# A minibinder against an AcrR family transcriptional regulator

Target, an AcrR family transcriptional regulator from Sphingomonadaceae: MVQKRRVGAESSETRARIVDAAEQVIRDEGYAAASSRRVALRAQLPPSLVHYYFPTTDDLLLAVFRRGAAQSDVMIEQALGSDDPVRALWRFFADASRTALAMEFVALANHRKTIQAEIARHSDAMRARQADLLERLLGDRLAAYGLTAAGLGLLLAGVGRTLVMEGGLGVSAGHDEARASVEAWLDRLLS

Starting design, a 63-residue minibinder: RRRRDDELEEDFDYSQAPPDLTEEDLYKGFLDFLKEEGQPNPTPAELAAFQRALKKRLERVER

The site centres on the target's P46 to T57, where small helical residues (P47, S48, L49) lie beside the rings of H51 and Y52. The target's R37 adds a positive charge, and its E10, S11 and T14 form a neighbouring patch. The starting binder covers this surface with helix 1, a long loop and helix 2.

Every structure and binding outcome here comes from computation, not experiment. Each candidate is made from the best design so far, called the parent, and judged against it. Swap positions always refer to the binder.

## The binder's approach to target S48

Introduce D to N at position 13 and Y to W at position 14, and what you get is a predicted decline in binding. Both lie in the binder's loop, where position 13 only grazes the target's P46 before and after. The binder's Y14 rests against the target's S48 and hydrogen bonds to it. W14 keeps the packing and reaches the target's L49, but loses that bond. The missing tyrosine hydroxyl is a plausible cause, although the swaps are not tested separately. The parent stays.

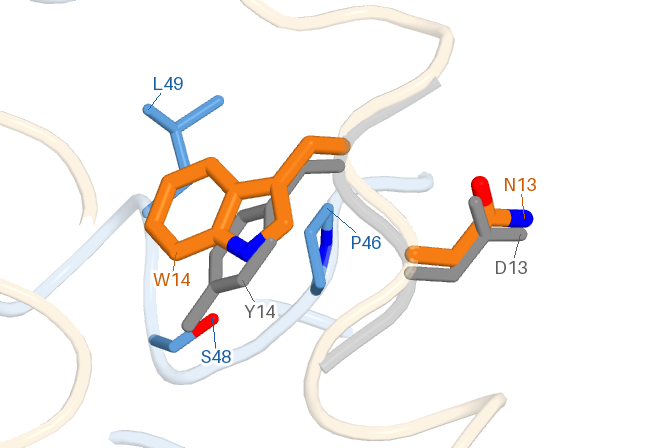
Y to W at position 14 and D to N at position 13 near target P46, S48 and L49, with old side chains in gray, new ones in orange and target residues in blue. Throughout, dashed lines are the polar contacts of just the one model drawn; the description keeps to bonds found in a majority of the models.

As for F to V at position 12 with Y to K at position 14, the binder is predicted to end up binding far worse. The binder's F12, in helix 1, and Y14 both lie against the target's S48 in the parent, whereas the candidate has no reliable placement on the target. Trading these rings for a short branched side chain and a flexible charged one may leave too little to hold that patch. Neither swap is kept.

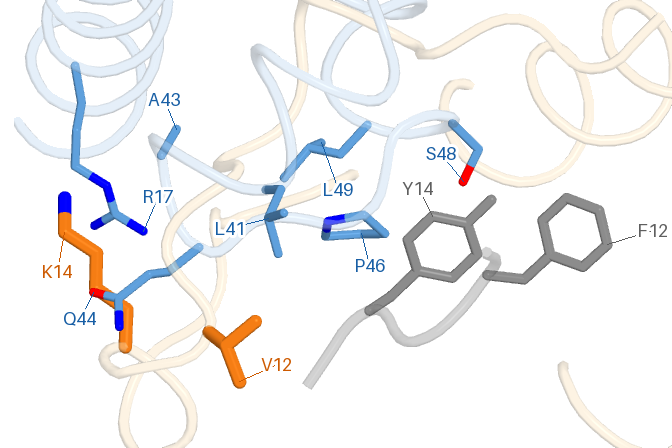
F to V at position 12 and Y to K at position 14, overlaid on the parent's pose near target P46, S48 and L49.

## The loop and helix 2

The short version for P to K at position 18 with E to S at position 36: likely much worse binding. In the parent, the binder's loop residue P18 sits against the target's E10, S11 and T14. Its E36, in helix 2, lies along the target's H51 and T56 and hydrogen bonds to both the backbone and side chain of T57. The candidate cannot be placed with confidence. Lysine lacks proline's rigidity and serine lacks glutamate's reach, so either could be responsible, and both are dropped.

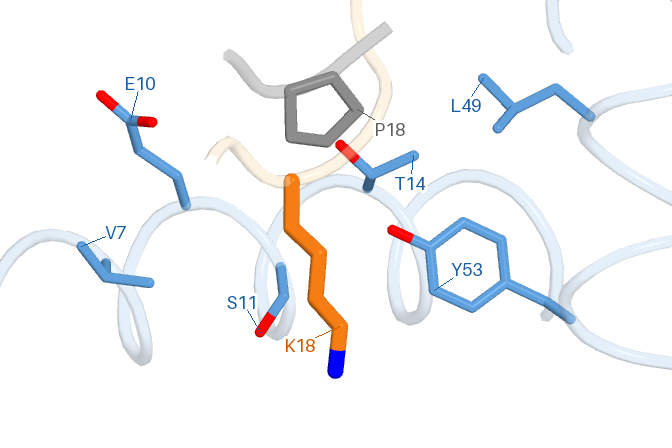
P to K at position 18, with target E10, S11 and T14 among the residues drawn.

The predicted effect of R to Y at position 3 with D to Y at position 25, judged against the parent, is a large reduction in binding. The binder's R3, near its N terminus, is close to the like charge of the target's R37, while D25 in helix 2 touches the target's Y52. Removing a repulsion might be expected to help, yet no dependable complex emerges. A tyrosine at 25 may be too bulky beside the target's ring, but that is a guess. The parent is unchanged.

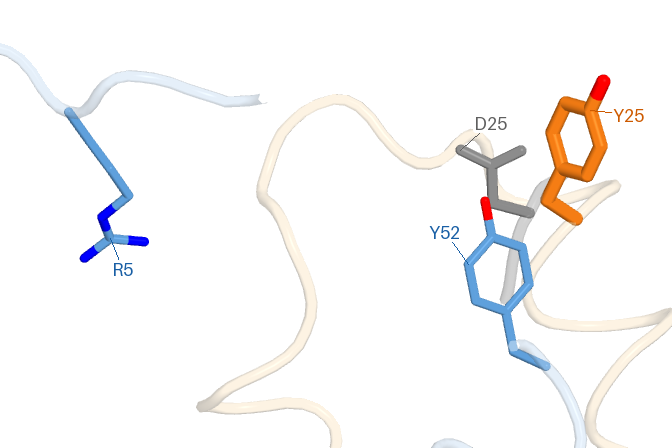
D to Y at position 25, beside target R5 and Y52.

Introduce D to T at position 13 and L to W at position 21, and the model gives a steep decline in binding. Of these loop residues, D13 only brushes the target's P46, while L21 makes a hydrophobic contact with the target's Y52. The candidate's position on the target is uncertain. Tryptophan may not fit the space that leucine fills, though a change in loop shape from T13 is also possible. The pair is discarded.

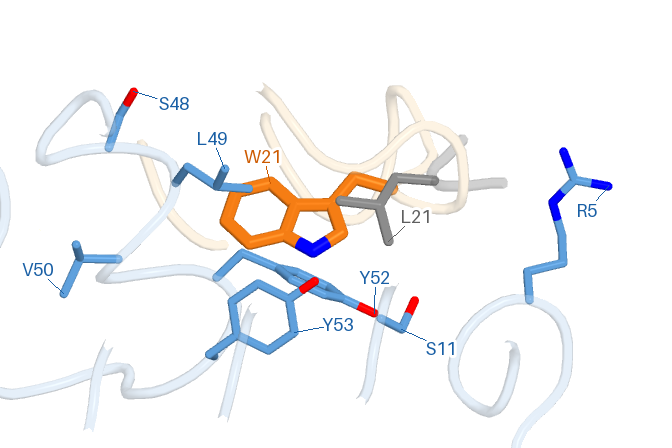
L to W at position 21, overlaid on the parent's pose near target L49, Y52 and Y53.

## Around target Q44 to S48

As for F to L at position 12 with Q to N at position 16, the binder ends up binding better in the prediction. Where F12 sits firmly against the target's S48, L12 makes only light contact with P46 and S48. In the binder's loop, Q16 skims the target's L45, and N16 skims both Q44 and L45. These faint contacts do not explain the gain, but they do suggest that position 12 needs no aromatic ring. This candidate becomes the parent, carrying L12 and N16 forward.

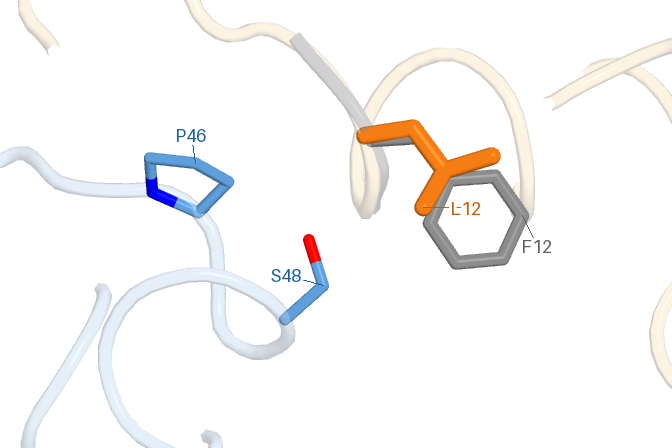
F to L at position 12, beside target P46 and S48.

The short version for A to Q at position 17 with D to E at position 32: binding is likely much worse. The parent's loop residue A17 nestles against the target's L49, and its D32, in helix 2, against the target's P55. The model finds no convincing arrangement for the candidate. Both swaps lengthen a side chain already touching the target, so crowding at either is a reasonable inference. Neither is retained.

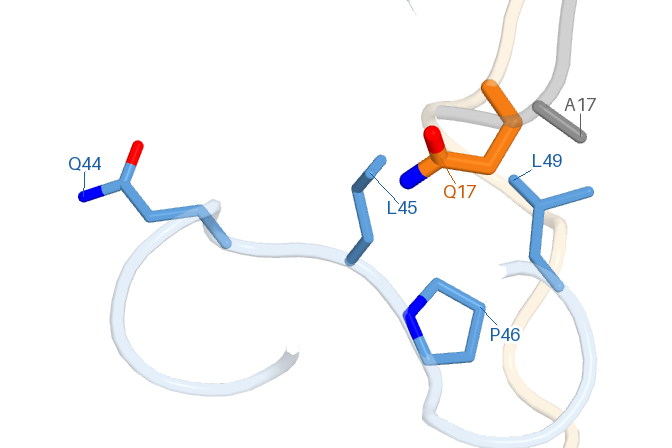
A to Q at position 17, near target Q44, L45, P46 and L49.

The effect of D to S at position 11 with E to I at position 24 is a reduction in computed binding. The binder's D11, in helix 1, forms a salt bridge with the target's R37, touches P47 and makes backbone hydrogen bonds with S48. S11 in the binder keeps the packing and backbone bonds but has no charge for the bridge. Position 24, in helix 2, stays off the target in both designs.

Elsewhere, the binder's D32 gains contact with the target's H51, while its P18 loses the target's E10 and S11. The lost salt bridge is the most direct explanation, though not an isolated one. The parent stands.

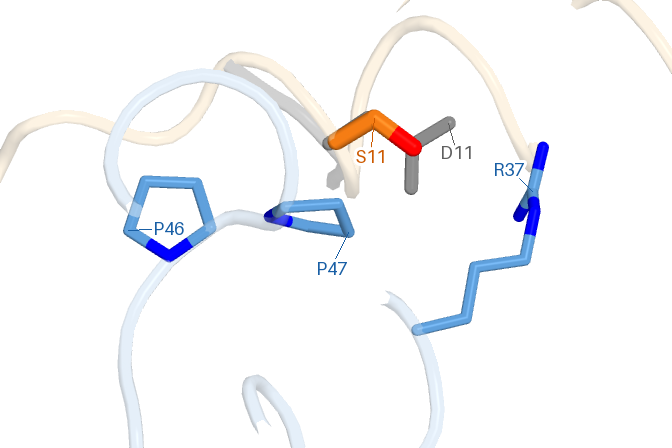
D to S at position 11, beside target R37, P46 and P47.

## The loop beside target E10 and Y52

Introduce L to G at position 12 and D to P at position 20, and what you get is a sharp drop in expected binding. The parent's L12 touches the target only lightly. Its loop residue D20 hydrogen bonds to the backbone of the target's G8, despite the like charge of the target's E10 nearby. No trustworthy pose is found for the candidate. Glycine may loosen helix 1, while proline removes the carboxylate and restricts the loop. Both swaps are left behind.

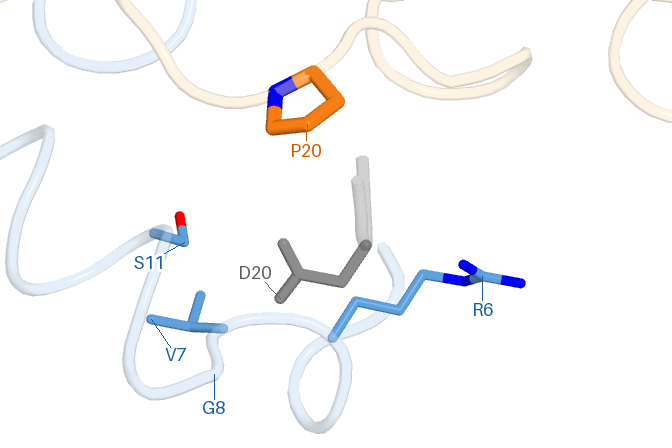
D to P at position 20, overlaid on the parent's pose near target R6, V7, G8 and S11.

As for L to F at position 21 with E to Q at position 37, the modelled binder ends up binding far worse. In the parent, L21 leans on the target's Y52, and E37 in helix 2 forms a salt bridge with the target's R37. The candidate has no well-defined bound position. Glutamine gives up the charge, and phenylalanine, like tryptophan earlier, puts a ring in place of leucine. The repeat suggests limited room at position 21, without proving it. The parent remains.

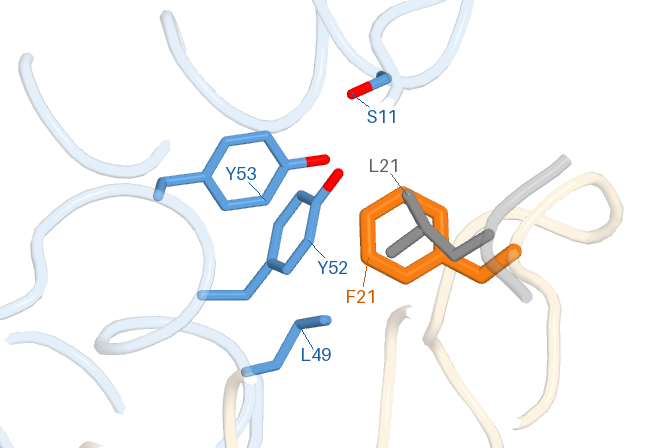
L to F at position 21, near target S11, L49, Y52 and Y53.

## Target H51 and the flanking contacts

The short version for D to N at position 32 with R to Y at position 57: likely better binding. The binder's D32 touches the target's P55. N32 keeps that contact, adds packing with the target's H51 and hydrogen bonds to its backbone. Asparagine is about the size of aspartate but can donate a hydrogen bond, which may suit this spot. The binder's position 57, in helix 3, has no lasting target contact with either residue.

The rest of the interface also adjusts. The binder's Y14 now meets the target's L49 as A17 eases away from it, N16 hydrogen bonds to the backbone of the target's Q44, and D25 hydrogen bonds to the target's Y52. N32 is the more obvious contributor, but an indirect effect of Y57 cannot be excluded. Both pass into the new parent.

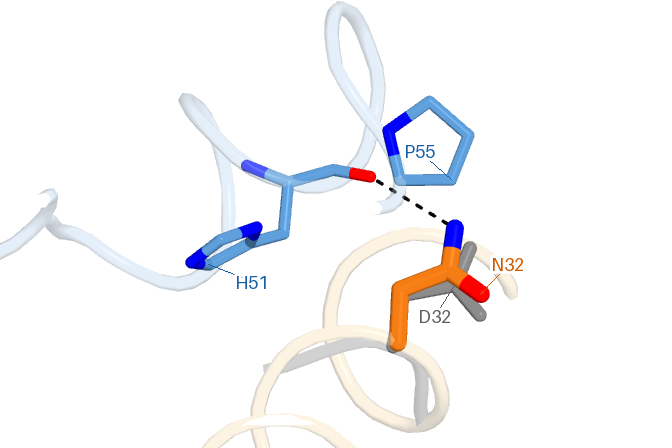
D to N at position 32, beside target H51 and P55.

The predicted effect of A to R at position 17 with P to L at position 19 is a large reduction in binding. The parent's A17 now just grazes the target's L45 and L49, and its P19 rests on the target's E10. The candidate's docking is unresolved. As with glutamine earlier, a long side chain may not fit at 17, and losing a proline could also slacken the loop. Neither swap goes forward.

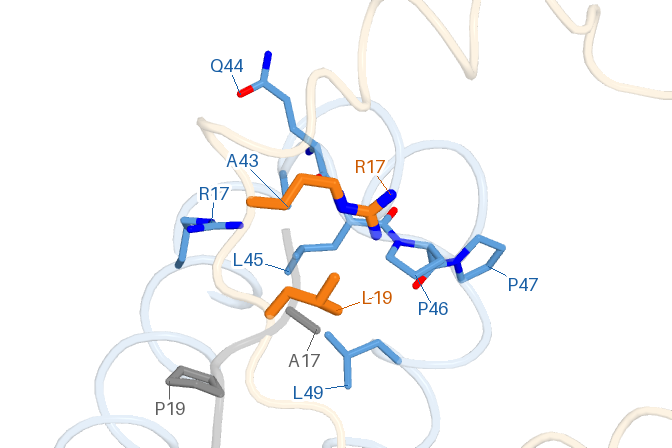
A to R at position 17 and P to L at position 19, overlaid on the parent's pose near target L45, P46 and L49.

Introduce R to K at position 3 and E to R at position 36, and the prediction is a decline in binding. The binder's K3 leaves a positive charge near the target's R37, as R3 does. R36 still touches the target's H51 but loses T56 and the hydrogen bonds to T57, probably because arginine cannot accept them as glutamate does. The binder's D20 gains a hydrogen bond to the backbone of the target's S11, and its K28 reaches the target's Y52, but these apparently do not compensate. The parent is kept.

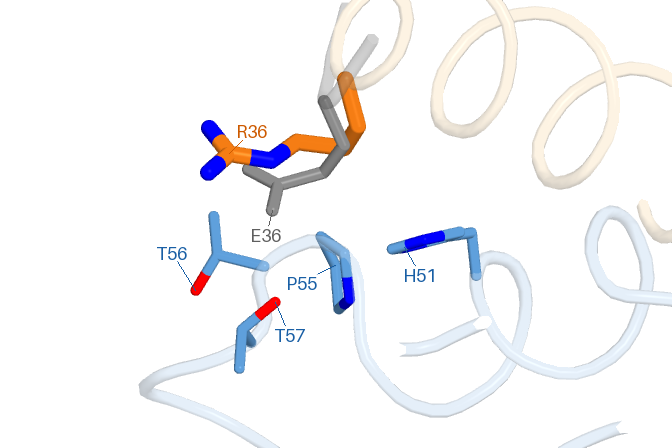
E to R at position 36, near target H51, P55, T56 and T57.

## Around target R37

As for E to L at position 37 with E to D at position 62, the binder is predicted to bind about as well as before. L37 gives up the salt bridge with the target's R37 and makes no steady contact in its place, and the binder's F33 also loses touch with that arginine. Position 62, in helix 3, is off the interface either way. This bridge therefore looks dispensable, which points toward F21 as the trouble in the earlier candidate with Q37. With no gain, the parent stays.

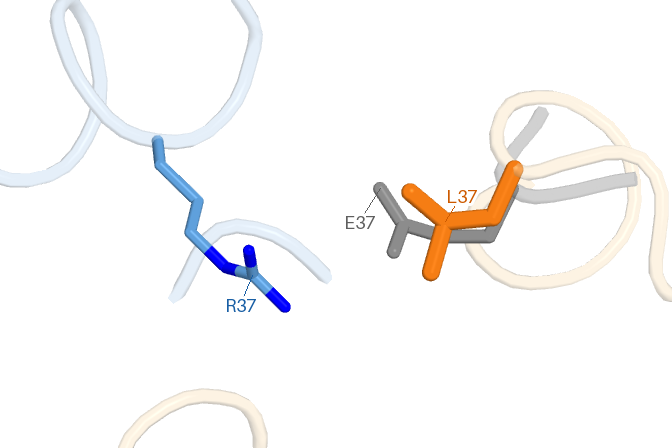
E to L at position 37, beside target R37.

The short version for D to M at position 11 with G to N at position 29: likely far worse binding. The parent's D11 ties into the target's R37, P47 and S48, while G29 in helix 2 lies just within reach of the target's S48, H51 and Y52. The candidate yields no credible complex. Methionine, like serine before it, cannot form the salt bridge, and asparagine may crowd a close approach that glycine allows. Both swaps are set aside.

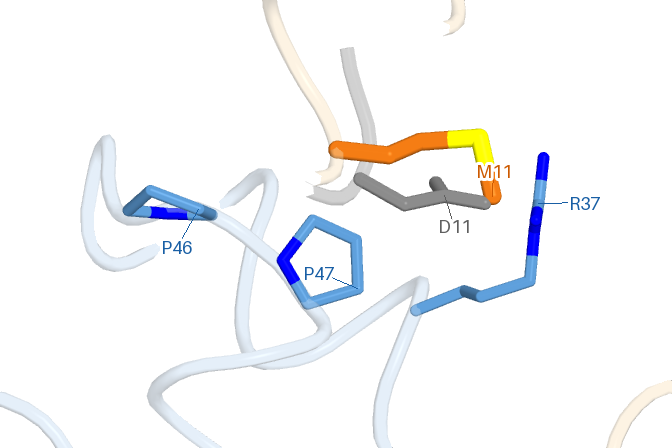
D to M at position 11, near target R37, P46 and P47.

## The assembled interface

The best design combines F to L at position 12, Q to N at position 16, D to N at position 32 and R to Y at position 57. It is predicted to bind far better than the start, with a confidently modelled interface.

Final design: RRRRDDELEEDLDYSNAPPDLTEEDLYKGFLNFLKEEGQPNPTPAELAAFQRALKKYLERVER

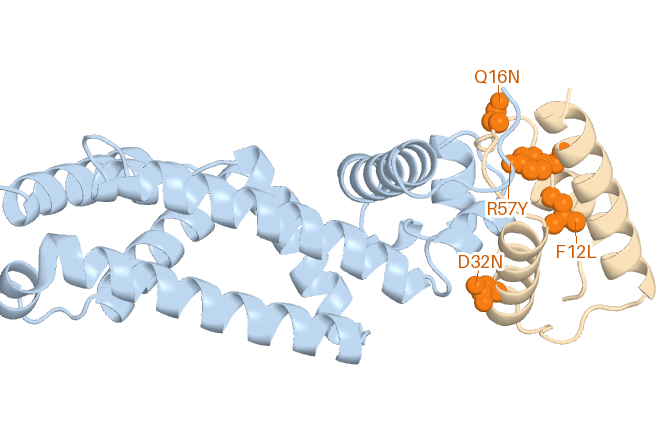
The final complex, with the target in pale blue, the binder in pale orange and side chains that differ from the start as orange spheres.

## What the predictions favor

The predictions favor short polar side chains matched to the target's hydrogen bonding groups, along with a few well-placed longer ones. On the binder, that means aspartate at 11 for the target's R37, tyrosine at 14 for S48, and glutamate at 36 for T57. Asparagines at 16 and 32 reach the backbone of the target's Q44 and H51, and aspartate at 25 bonds to its Y52. The binder's salt bridge from position 37 appears optional.

For packing, the favored binder has leucine at 12, prolines at 18 and 19 against the target's T14 and E10, and leucine at 21 against Y52. Its F33 lies across the target's R37, P47, S48 and H51, though no swap tests it.

Because the swaps come in pairs, what to avoid is an inference. The predictions disfavor added bulk at binder positions 17, 21, 25 and 29, removal of the loop prolines, glycine at 12 together with proline at 20, and replacement of D11, Y14 or E36 with residues that cannot make the same polar contacts.